# Mutations at the interface of a nanobody and a hemerythrin-like protein

The nanobody covers a largely helical surface of a hemerythrin-like domain-containing protein from Pseudomonadota. Two helical stretches and the loop between them present a methionine-rich nonpolar patch, bordered by charged side chains.

Target sequence: MSYLEQSLGQLARRIPGATGLFDAHQLDFCCAGNRSLRTATQSLGIDPQPLEEALQALEQRATPEPAQDWSSASDAQLITHLLVRYHAVHREQLPELIRLARRVEQVHGDREDCPNGLADHLEAMAQELDSHMRKEELVLFPMITQGRGGMANMPIAAMRAEHDDHGSELRRLDALTQGITPPRDACTTWRALYTGLRSFRDDLIQHIHTENNILFERFAPAQVL

Starting nanobody: QWQLVESGGGLVQAGGSLRLSCTASGFNLRIVPMGWYRQTAGNEREWVAFITSSGSIHYADSVKGRFTISRDNAKNTVYLQMNSLKPEDTAVYYCATFLESPDDFGFYWGQGTPVTVSS

Folding the sequences together gives this model.
């Protein structure tokens, strides 16, 4: 099957480096990973041929044993990874980012390029993300590990819908920060904030990808569009 | 304490219709996912249809085009309209929700309402 007919989510989980390639071209593989490469590139008006060539090159360079293959990991191993690498990390990141955002807004709030409203946005994101992760930690993940994954269609659909909301919140974050791009003359605190925002954004995108396109696909496959 | 109560089950001939109702008390169904599962003897419960808190509607392939889920927020009730019923639809039908609270997280069910479709 050609790359054009495979979904962004399938390509992202199978080809090491594909998530970085898709992110660089603004292809939404985490929330809209059920779109085919053809549909996604048509939607953005971009030529798919360079992407196909880049994917082929990435696949040819991949070793037979990538550092970690989550597609073949057990449910328990994958859930442990999600909890340690993403859920715990998000909870550690966000309080400091909120603090830095408030500092930048307090000191630089009169500048046109100041991300005014960012701290409040991050607080809302933190509250929503914590509620989301608790639903997974206390209900969905135990359903899966206790062998009741066959009944998880409704909880999974709810989590996928909340991931769409998280995607929207990341787009709002990009808008407030001009693509997380500090002004040329940004102070050290401002640069530290944006470095942390980039790390948080990249982590959340990978978190959503791993749940939507790897774990949830085991129980509630999405239709390729 | 909150509760889900199903009603509307019964005996119907193949090709017929039934409308199941699920009334929630103790929580607002507008803010939680609500759905229907069914269970035949000796099998696990299987997904039929659900509506998310945002209003997205999802159906199992076996019922698409025949069943319709809807929600009446004023009555705190979710419905399953079942048309063109087949003997294979015979099951106990359960209303379900996915709740979050500090002290009460779970995937919760009503008591079930039996549906029998005769050939």
């Amino acid at each position: 099957m050609s790359y054009l007919e495979q979904s962004l989510g399938q390509l992202a989980r199978r080809i090491p480096g594909a998530t970085g390639l898709f992110d660089a071209h603004q292809l939404d593989f985490c929330c809209a990973g059920n779109r085919s490469l053809r549909t996604a590139t048509q939607s953005l008006g971009i030529d798919p041929q360079p992407l196909e060539e880049a994917l082929q090159a990435l696949e040819q360079r991949a070793t037979p044993e990538p550092a970690q293959d989550w597609s073949s990991a057990s449910d328990a191993q994958l859930i442990t990874h999600l909890l340690v690498r993403y859920h715990a990390v998000h909870r550690e990141q966000l309080p400091e980012l909120i603090r830095l955002a408030r500092r930048v807004e307090q000191v630089h709030g009169d500048r046109e390029d100041c991300p005014n409203g960012l701290a409040d946005h991050l607080e809302a994101m933190a509250q929503e993300l914590d509620s989301h992760m608790r639903k997974e930690e206390l209900v969905l993940f135990p359903m899966i590990t206790q062998g009741r994954g066959g009944m998880a269609n409704m909880p999974i659909a709810a989590m996928r819908a909340e991931h769409d909301d998280h995607g929207s919140e990341l787009r709002r974050l990009d808008a407030l920060t001009q693509g997380i791009t500090p002004p040329r003359d940004a102070c050290t605190t401002w640069r530290a904030l944006y470095t942390g925002l980039r790390s948080f954004r990249d982590d959340l995108i990978q978190h959503i990808h791993t749940e939507n396109n790897i774990l949830f696909e085991r129980f509630a496959p999405a239709q390729v569009l | 304490q909150w509760q889900l109560v199903e009603s509307g089950g019964g005996l119907v001939q193949a090709g017929g219709s039934l409308r199941l109702s699920c009334t929630a008390s103790g929580f607002n169904l507008r803010i939680v996912p609500m759905g229907w599962y069914r269970q035949t003897a000796g099998n696990e419960r299987e997904w039929v249809a659900f509506i998310t808190s945002s209003g997205s509607i999802h159906y199992a392939d076996s019922v698409k085009g025949r069943f319709t889920i809807s929600r009446d927020n004023a009555k705190n009730t979710v419905y399953l309209q079942m048309n063109s019923l087949k003997p294979e639809d015979t099951a106990v039908y359960y209303c379900a929700t996915f709740l979050e609270s500090p002290d009460d997280f779970g995937f919760y069910w009503g008591q079930g309402t039996p549906v029998t479709v005769s050939s």

All structures here are predicted, and the binding outcomes are computed from them rather than measured. Numbering runs sequentially along each chain and follows no antibody scheme.

In the starting model, the nanobody's framework residues Tyr37, Trp47 and Trp109 meet target Met151, Asn153 and Met154, with Pro33 of CDR1 and Phe50 of CDR2 alongside. CDR3 extends toward the target helix bearing Arg134, Lys135, Leu138 and Val139. Each round mutates the current lead, initially this design.

## Round 1: G106H

In this binder, G106H leaves predicted binding essentially unaltered. Gly106 in CDR3 only grazes target Val139, and histidine finds no lasting partner. Nearby contacts shift, with binder Tyr37 trading a hydrogen bond to the backbone of target Met151 for one to Asn153. The mutation is not kept.

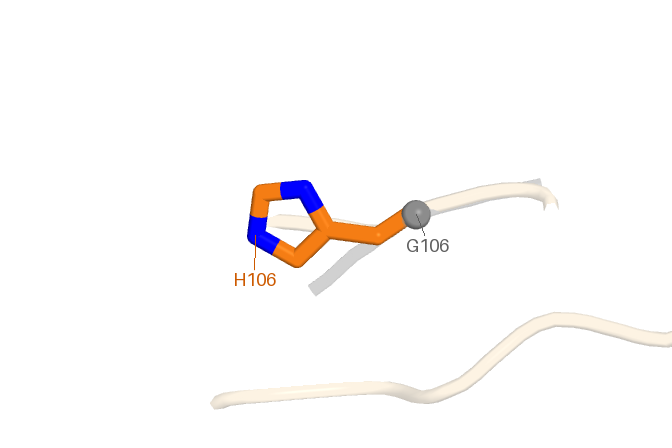
G106H, with the old binder laid onto the new pose, the old side chain gray and the new orange; target residues, otherwise blue, are too distant to appear. Only one of the repeated predictions is pictured each time, with dashes for its possible hydrogen bonds; a bond that most other predictions lack is treated as absent in the text.

## Round 2: F98G and F107Y

With the current lead as the baseline, F98G with F107Y sharply lowers predicted affinity. In the lead, these CDR3 phenylalanines together cover target Val139, Met143, Met154, Pro155 and Ala158. The variant cannot be placed reliably and is dropped. Removing one ring or adding a hydroxyl to the other could each disrupt this nonpolar contact.

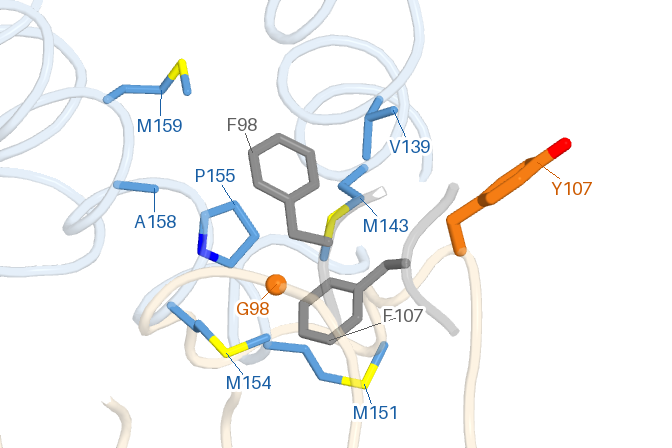
F98G and F107Y laid onto the earlier design's pose, near target Val139, Met143, Met154, Pro155 and Ala158.

## Round 3: F107G

For F107G, the prediction is that binding falls steeply. Glycine removes the ring that rests against target Met143, Met154 and Pro155, and no dependable binding arrangement emerges. This single mutation suggests that nonpolar bulk here anchors the interface, and Phe107 stays.

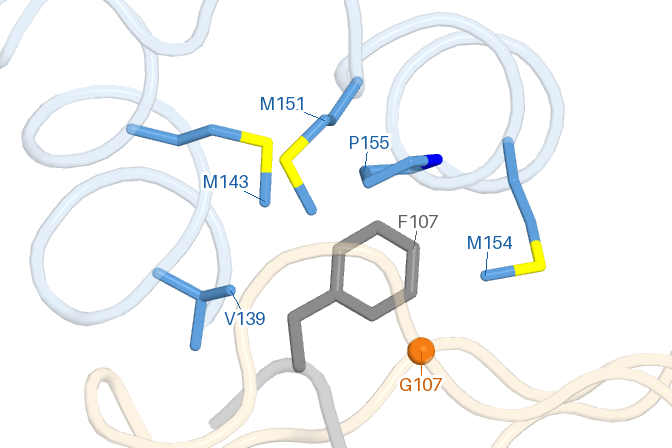
F107G beside target Met143, Met154 and Pro155.

## Round 4: F105M

In modelled binding, the F105M variant is about unchanged. At this CDR3 position, methionine reaches the same target residues as phenylalanine: Arg134, Leu138 and Val139. An aromatic ring appears unnecessary, but the lead stands.

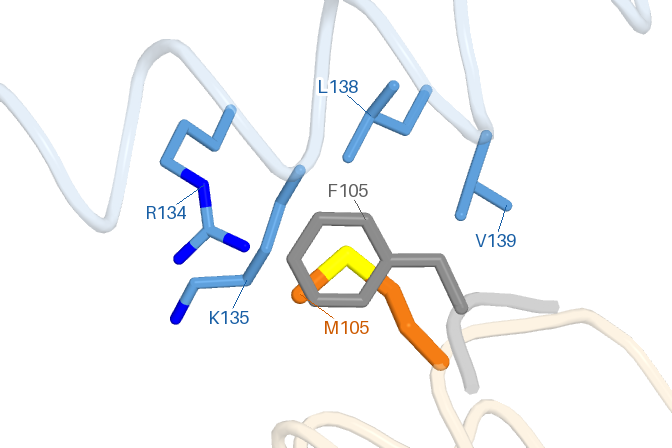
F105M against target Arg134, Lys135, Leu138 and Val139.

## Round 5: S54N

In this binder, S54N boosts predicted binding. Ser54 in CDR2 has no persistent partner, whereas the longer asparagine just reaches target Ala161. Binder Phe98 meanwhile loses contact with target Ala158. These small changes do not readily explain the gain. The variant becomes the current lead.

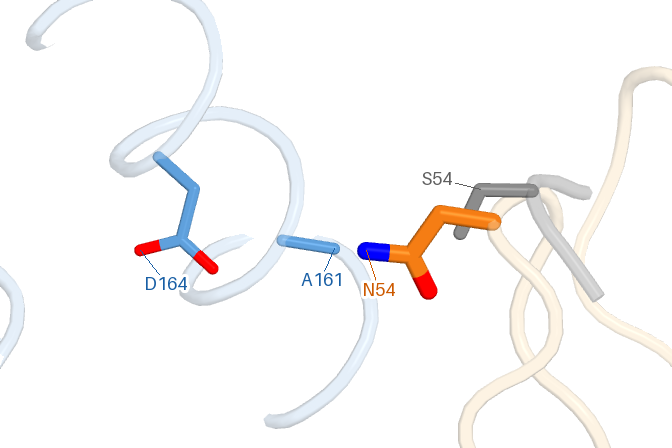
S54N near target Ala161 and Asp164.

## Round 6: N54M

Relative to the current lead, N54M lowers computed affinity. Methionine lies against target Glu128, Asp165 and Glu169 instead of Ala161, while target Ala158 loses binder Pro33 and regains Phe98. A nonpolar chain probably compensates poorly for the water it displaces from acidic groups. Asn54 is retained.

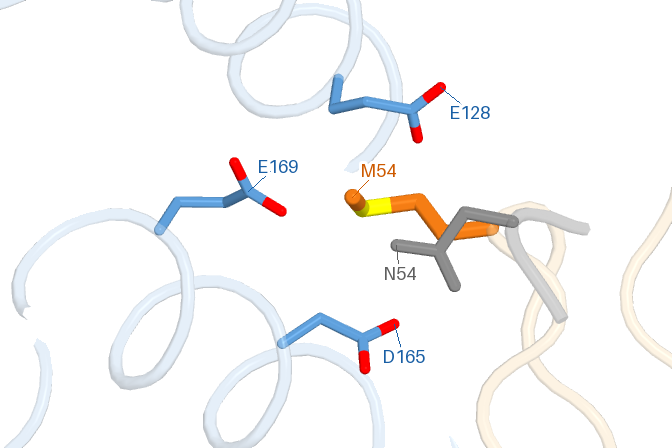
N54M, with the old binder laid onto the new pose, beside target Glu128, Asp165 and Glu169.

## Round 7: P33A

For P33A, the prediction is that binding rises substantially. Alanine in CDR1 keeps proline's contact with target Met154 but gives up Ala158. Binder Phe98 now reaches that alanine, and binder Val32 meets target Lys135. A smaller, less constrained residue may let its neighbours settle more closely. The mutation is carried forward.

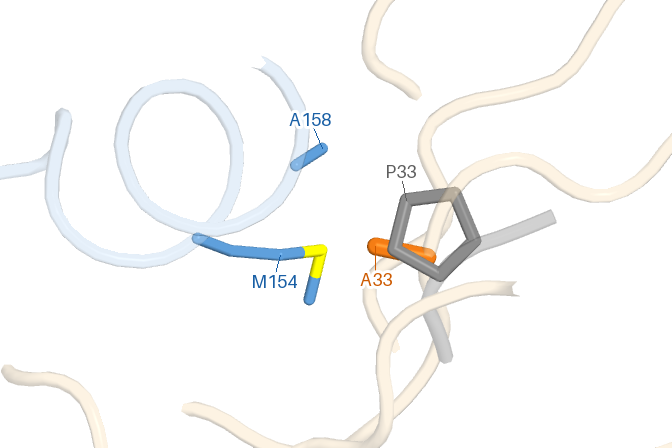
P33A next to target Met154 and Ala158.

## Round 8: F105H

In predicted binding, the F105H variant is roughly unchanged. Histidine keeps target Leu138 and picks up Lys135, while losing Arg134 and Val139. This partly charged border seems to tolerate a polar ring. The mutation is not adopted.

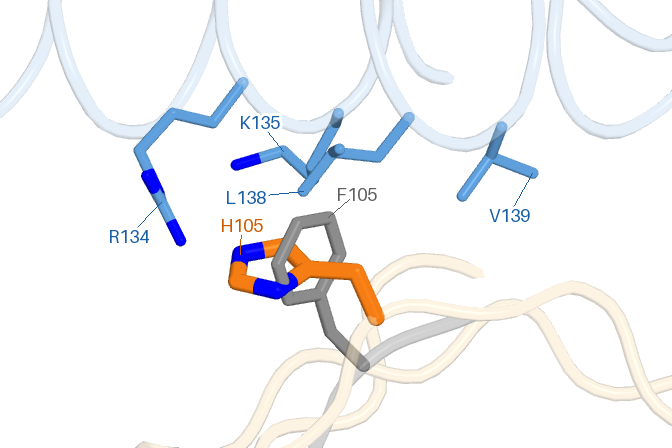
F105H alongside target Arg134, Lys135, Leu138 and Val139.

## Round 9: E100K and F105R

In this binder, E100K with F105R reduces predicted binding. Glu100 in CDR3 only skims target Ser131 and Lys135, whereas lysine forms salt bridges with target Glu128 and Asp165. Arg105, however, gives up phenylalanine's packing and retains just a faint contact with target Val139. That loss, or added positive charge near target Arg134 and Lys135, may outweigh the bridges. Neither mutation is kept.

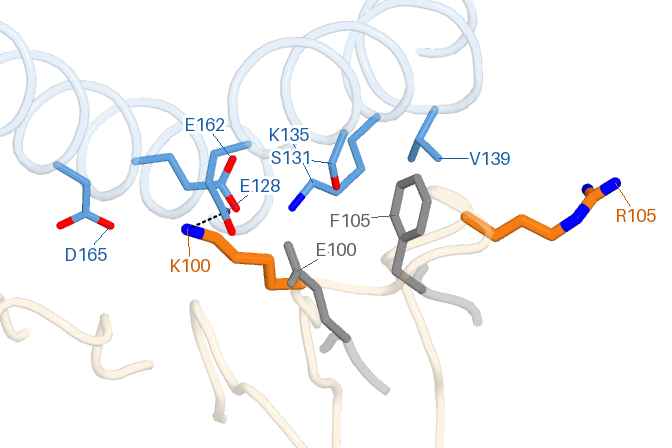
E100K and F105R, with the old binder laid onto the new pose, near target Glu128, Lys135, Val139 and Asp165.

## Round 10: V32I and F105L

Against the current lead, V32I with F105L raises predicted affinity. Ile32 in CDR1 preserves the contact with target Lys135, and Leu105 adds that lysine to phenylalanine's former partners. Binder Glu100 also gains a salt bridge with target Arg134. Branched aliphatic chains may fit well along the hydrocarbon stems of these basic residues, although neither mutation can be credited alone. Both enter the lead.

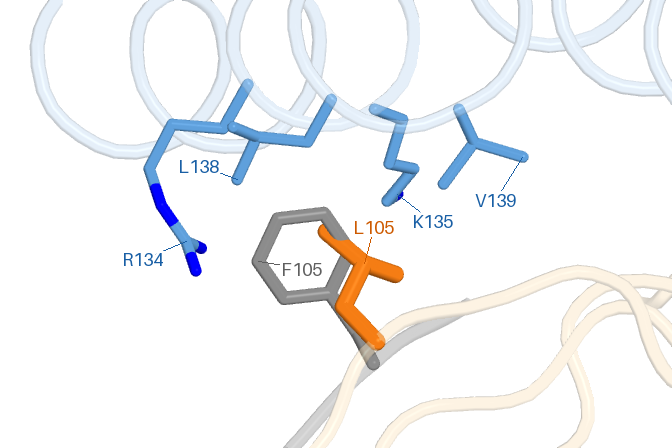
F105L among target Arg134, Lys135, Leu138 and Val139.

## Round 11: G35H and H58F

For G35H with H58F, computed binding is far down. In the lead, Gly35 of CDR1 lies at the edge of contact with target Met154, and His58 of CDR2 rests on target Ala157. The variant yields no trustworthy complex and is discarded. Histidine may crowd the space that glycine leaves, but the two effects are not separated.

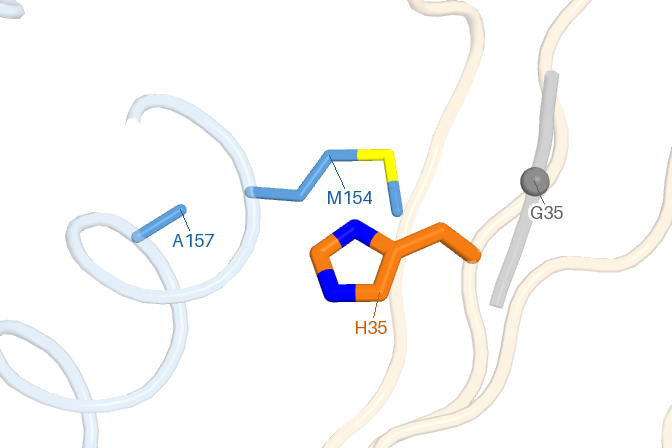
G35H near target Met154 and Ala157.

## Round 12: I32W and T97L

In modelled binding, the variant with I32W and T97L is severely impaired. Trp32 keeps target Lys135 and adds Glu162, while CDR3 residue 97 brushes target Met154 both before and after. The contacts do not explain the loss, though either larger side chain might distort the loops. The lead is retained.

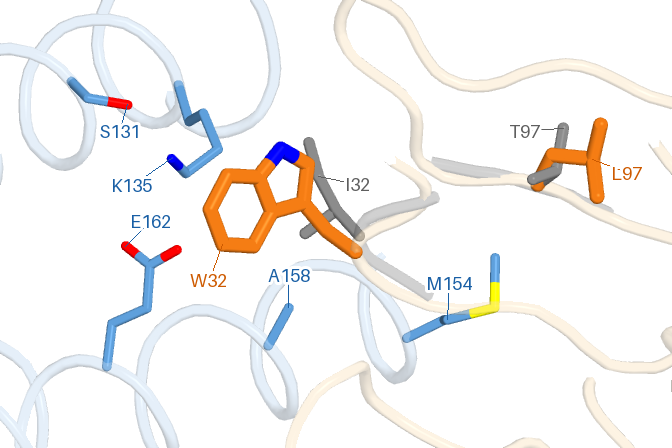
I32W and T97L with target Lys135, Met154 and Glu162.

## Round 13: H58W

In this binder, H58W makes no clear difference to predicted binding. Tryptophan lies against target Ala157 as histidine does, so the larger ring apparently finds little further surface to use. His58 stays.

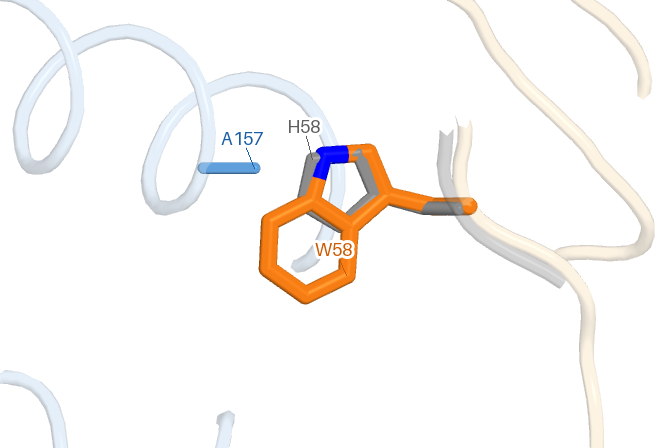
H58W beside target Ala157.

## Round 14: F50I

Compared with the current lead, F50I keeps expected affinity near baseline. Isoleucine in CDR2 holds target Asn153 and Met154 but loses Ala157. Binder Thr52 and His58 lose target Ala158 and Ala157, respectively, while binder Ala96 gains Met154, perhaps in compensation. Phe50 remains.

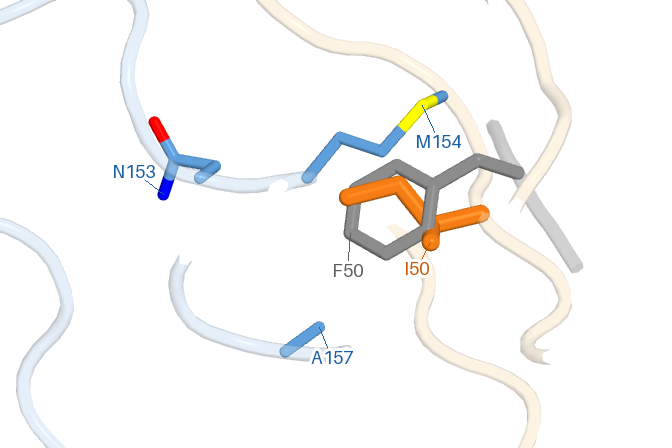
F50I against target Asn153, Met154 and Ala157.

## Round 15: A33Y and N54Y

For A33Y with N54Y, predicted binding drops sharply. Tyr33 keeps target Met154 and adds Ala158, including a hydrogen bond to its backbone, while Tyr54, like asparagine, scarcely reaches target Ala161. However, binder Tyr37 loses its hydrogen bond to the target Met154 backbone, and binder Thr52 leaves target Ala157 and Ala158. Bulk at position 33 may wedge the surfaces apart, though Tyr54 could contribute. Both are dropped.

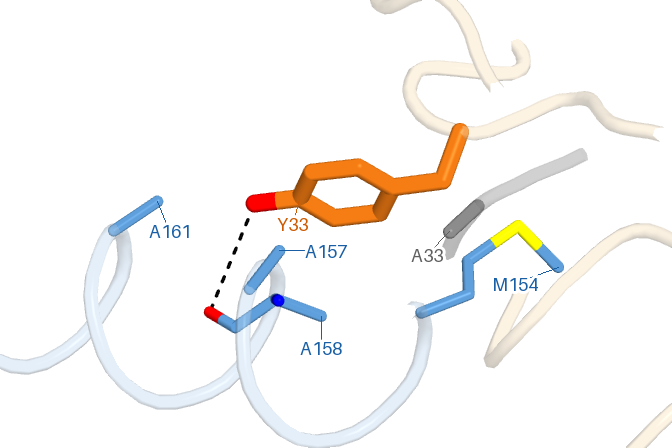
A33Y near target Met154, Ala157, Ala158 and Ala161.

## Round 16: F107M

In computed binding, the F107M variant is effectively unchanged. Methionine covers target Met143, Met154 and Pro155 just as phenylalanine does. Set beside the glycine result, this suggests that nonpolar bulk matters more than aromaticity. The lead keeps Phe107.

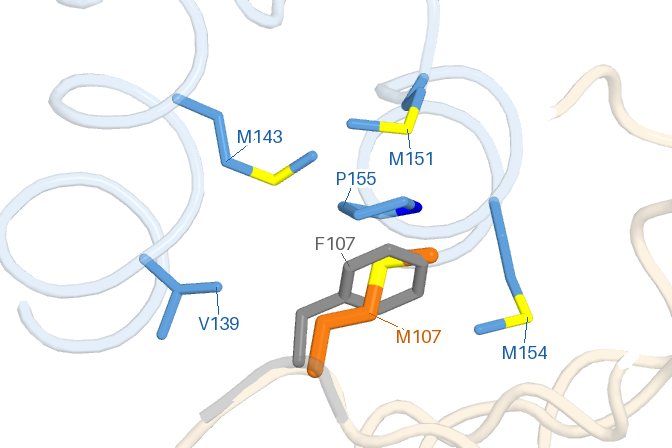
F107M among target Met143, Met154 and Pro155.

## The final design and the target's preferences

The best design overall is the lead from round 10, carrying V32I, P33A, S54N and F105L. Its modelled interface is confident, and its predicted binding is far better than that of the starting nanobody.

Final nanobody: QWQLVESGGGLVQAGGSLRLSCTASGFNLRIIAMGWYRQTAGNEREWVAFITSNGSIHYADSVKGRFTISRDNAKNTVYLQMNSLKPEDTAVYYCATFLESPDDLGFYWGQGTPVTVSS

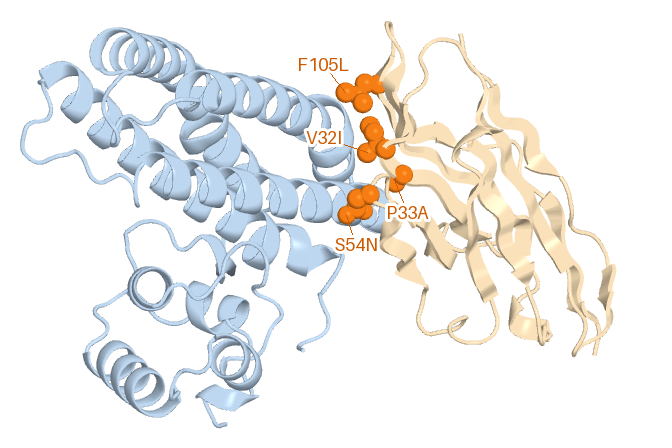
The whole final complex, with the target pale blue, the binder pale orange and side chains that differ from the start as orange spheres.

The predictions favor a binder that surrounds target Met154 and Pro155 with nonpolar side chains. Binder Phe98 and Phe107 supply these from CDR3, with methionine an acceptable substitute at 107. Framework Tyr37 hydrogen-bonds to the target backbone, while Trp47 and Trp109 cover target Asn153 and Met151, although these framework positions are untested by mutation.

Around this core, the favored binder has a small alanine at 33, asparagine at 54, and the aliphatic pair Ile32 and Leu105 against the target's basic border, where binder Glu100 pairs with target Arg134. Binder positions 50, 58 and 106 tolerate the single substitutions tried.

The predictions argue against stripping the side chain from 107 or placing methionine at 54. More tentatively, since the evidence comes from paired mutations, they also disfavor glycine at 98, large side chains at 32, 33, 35 or 97, and positive charge at 100 and 105.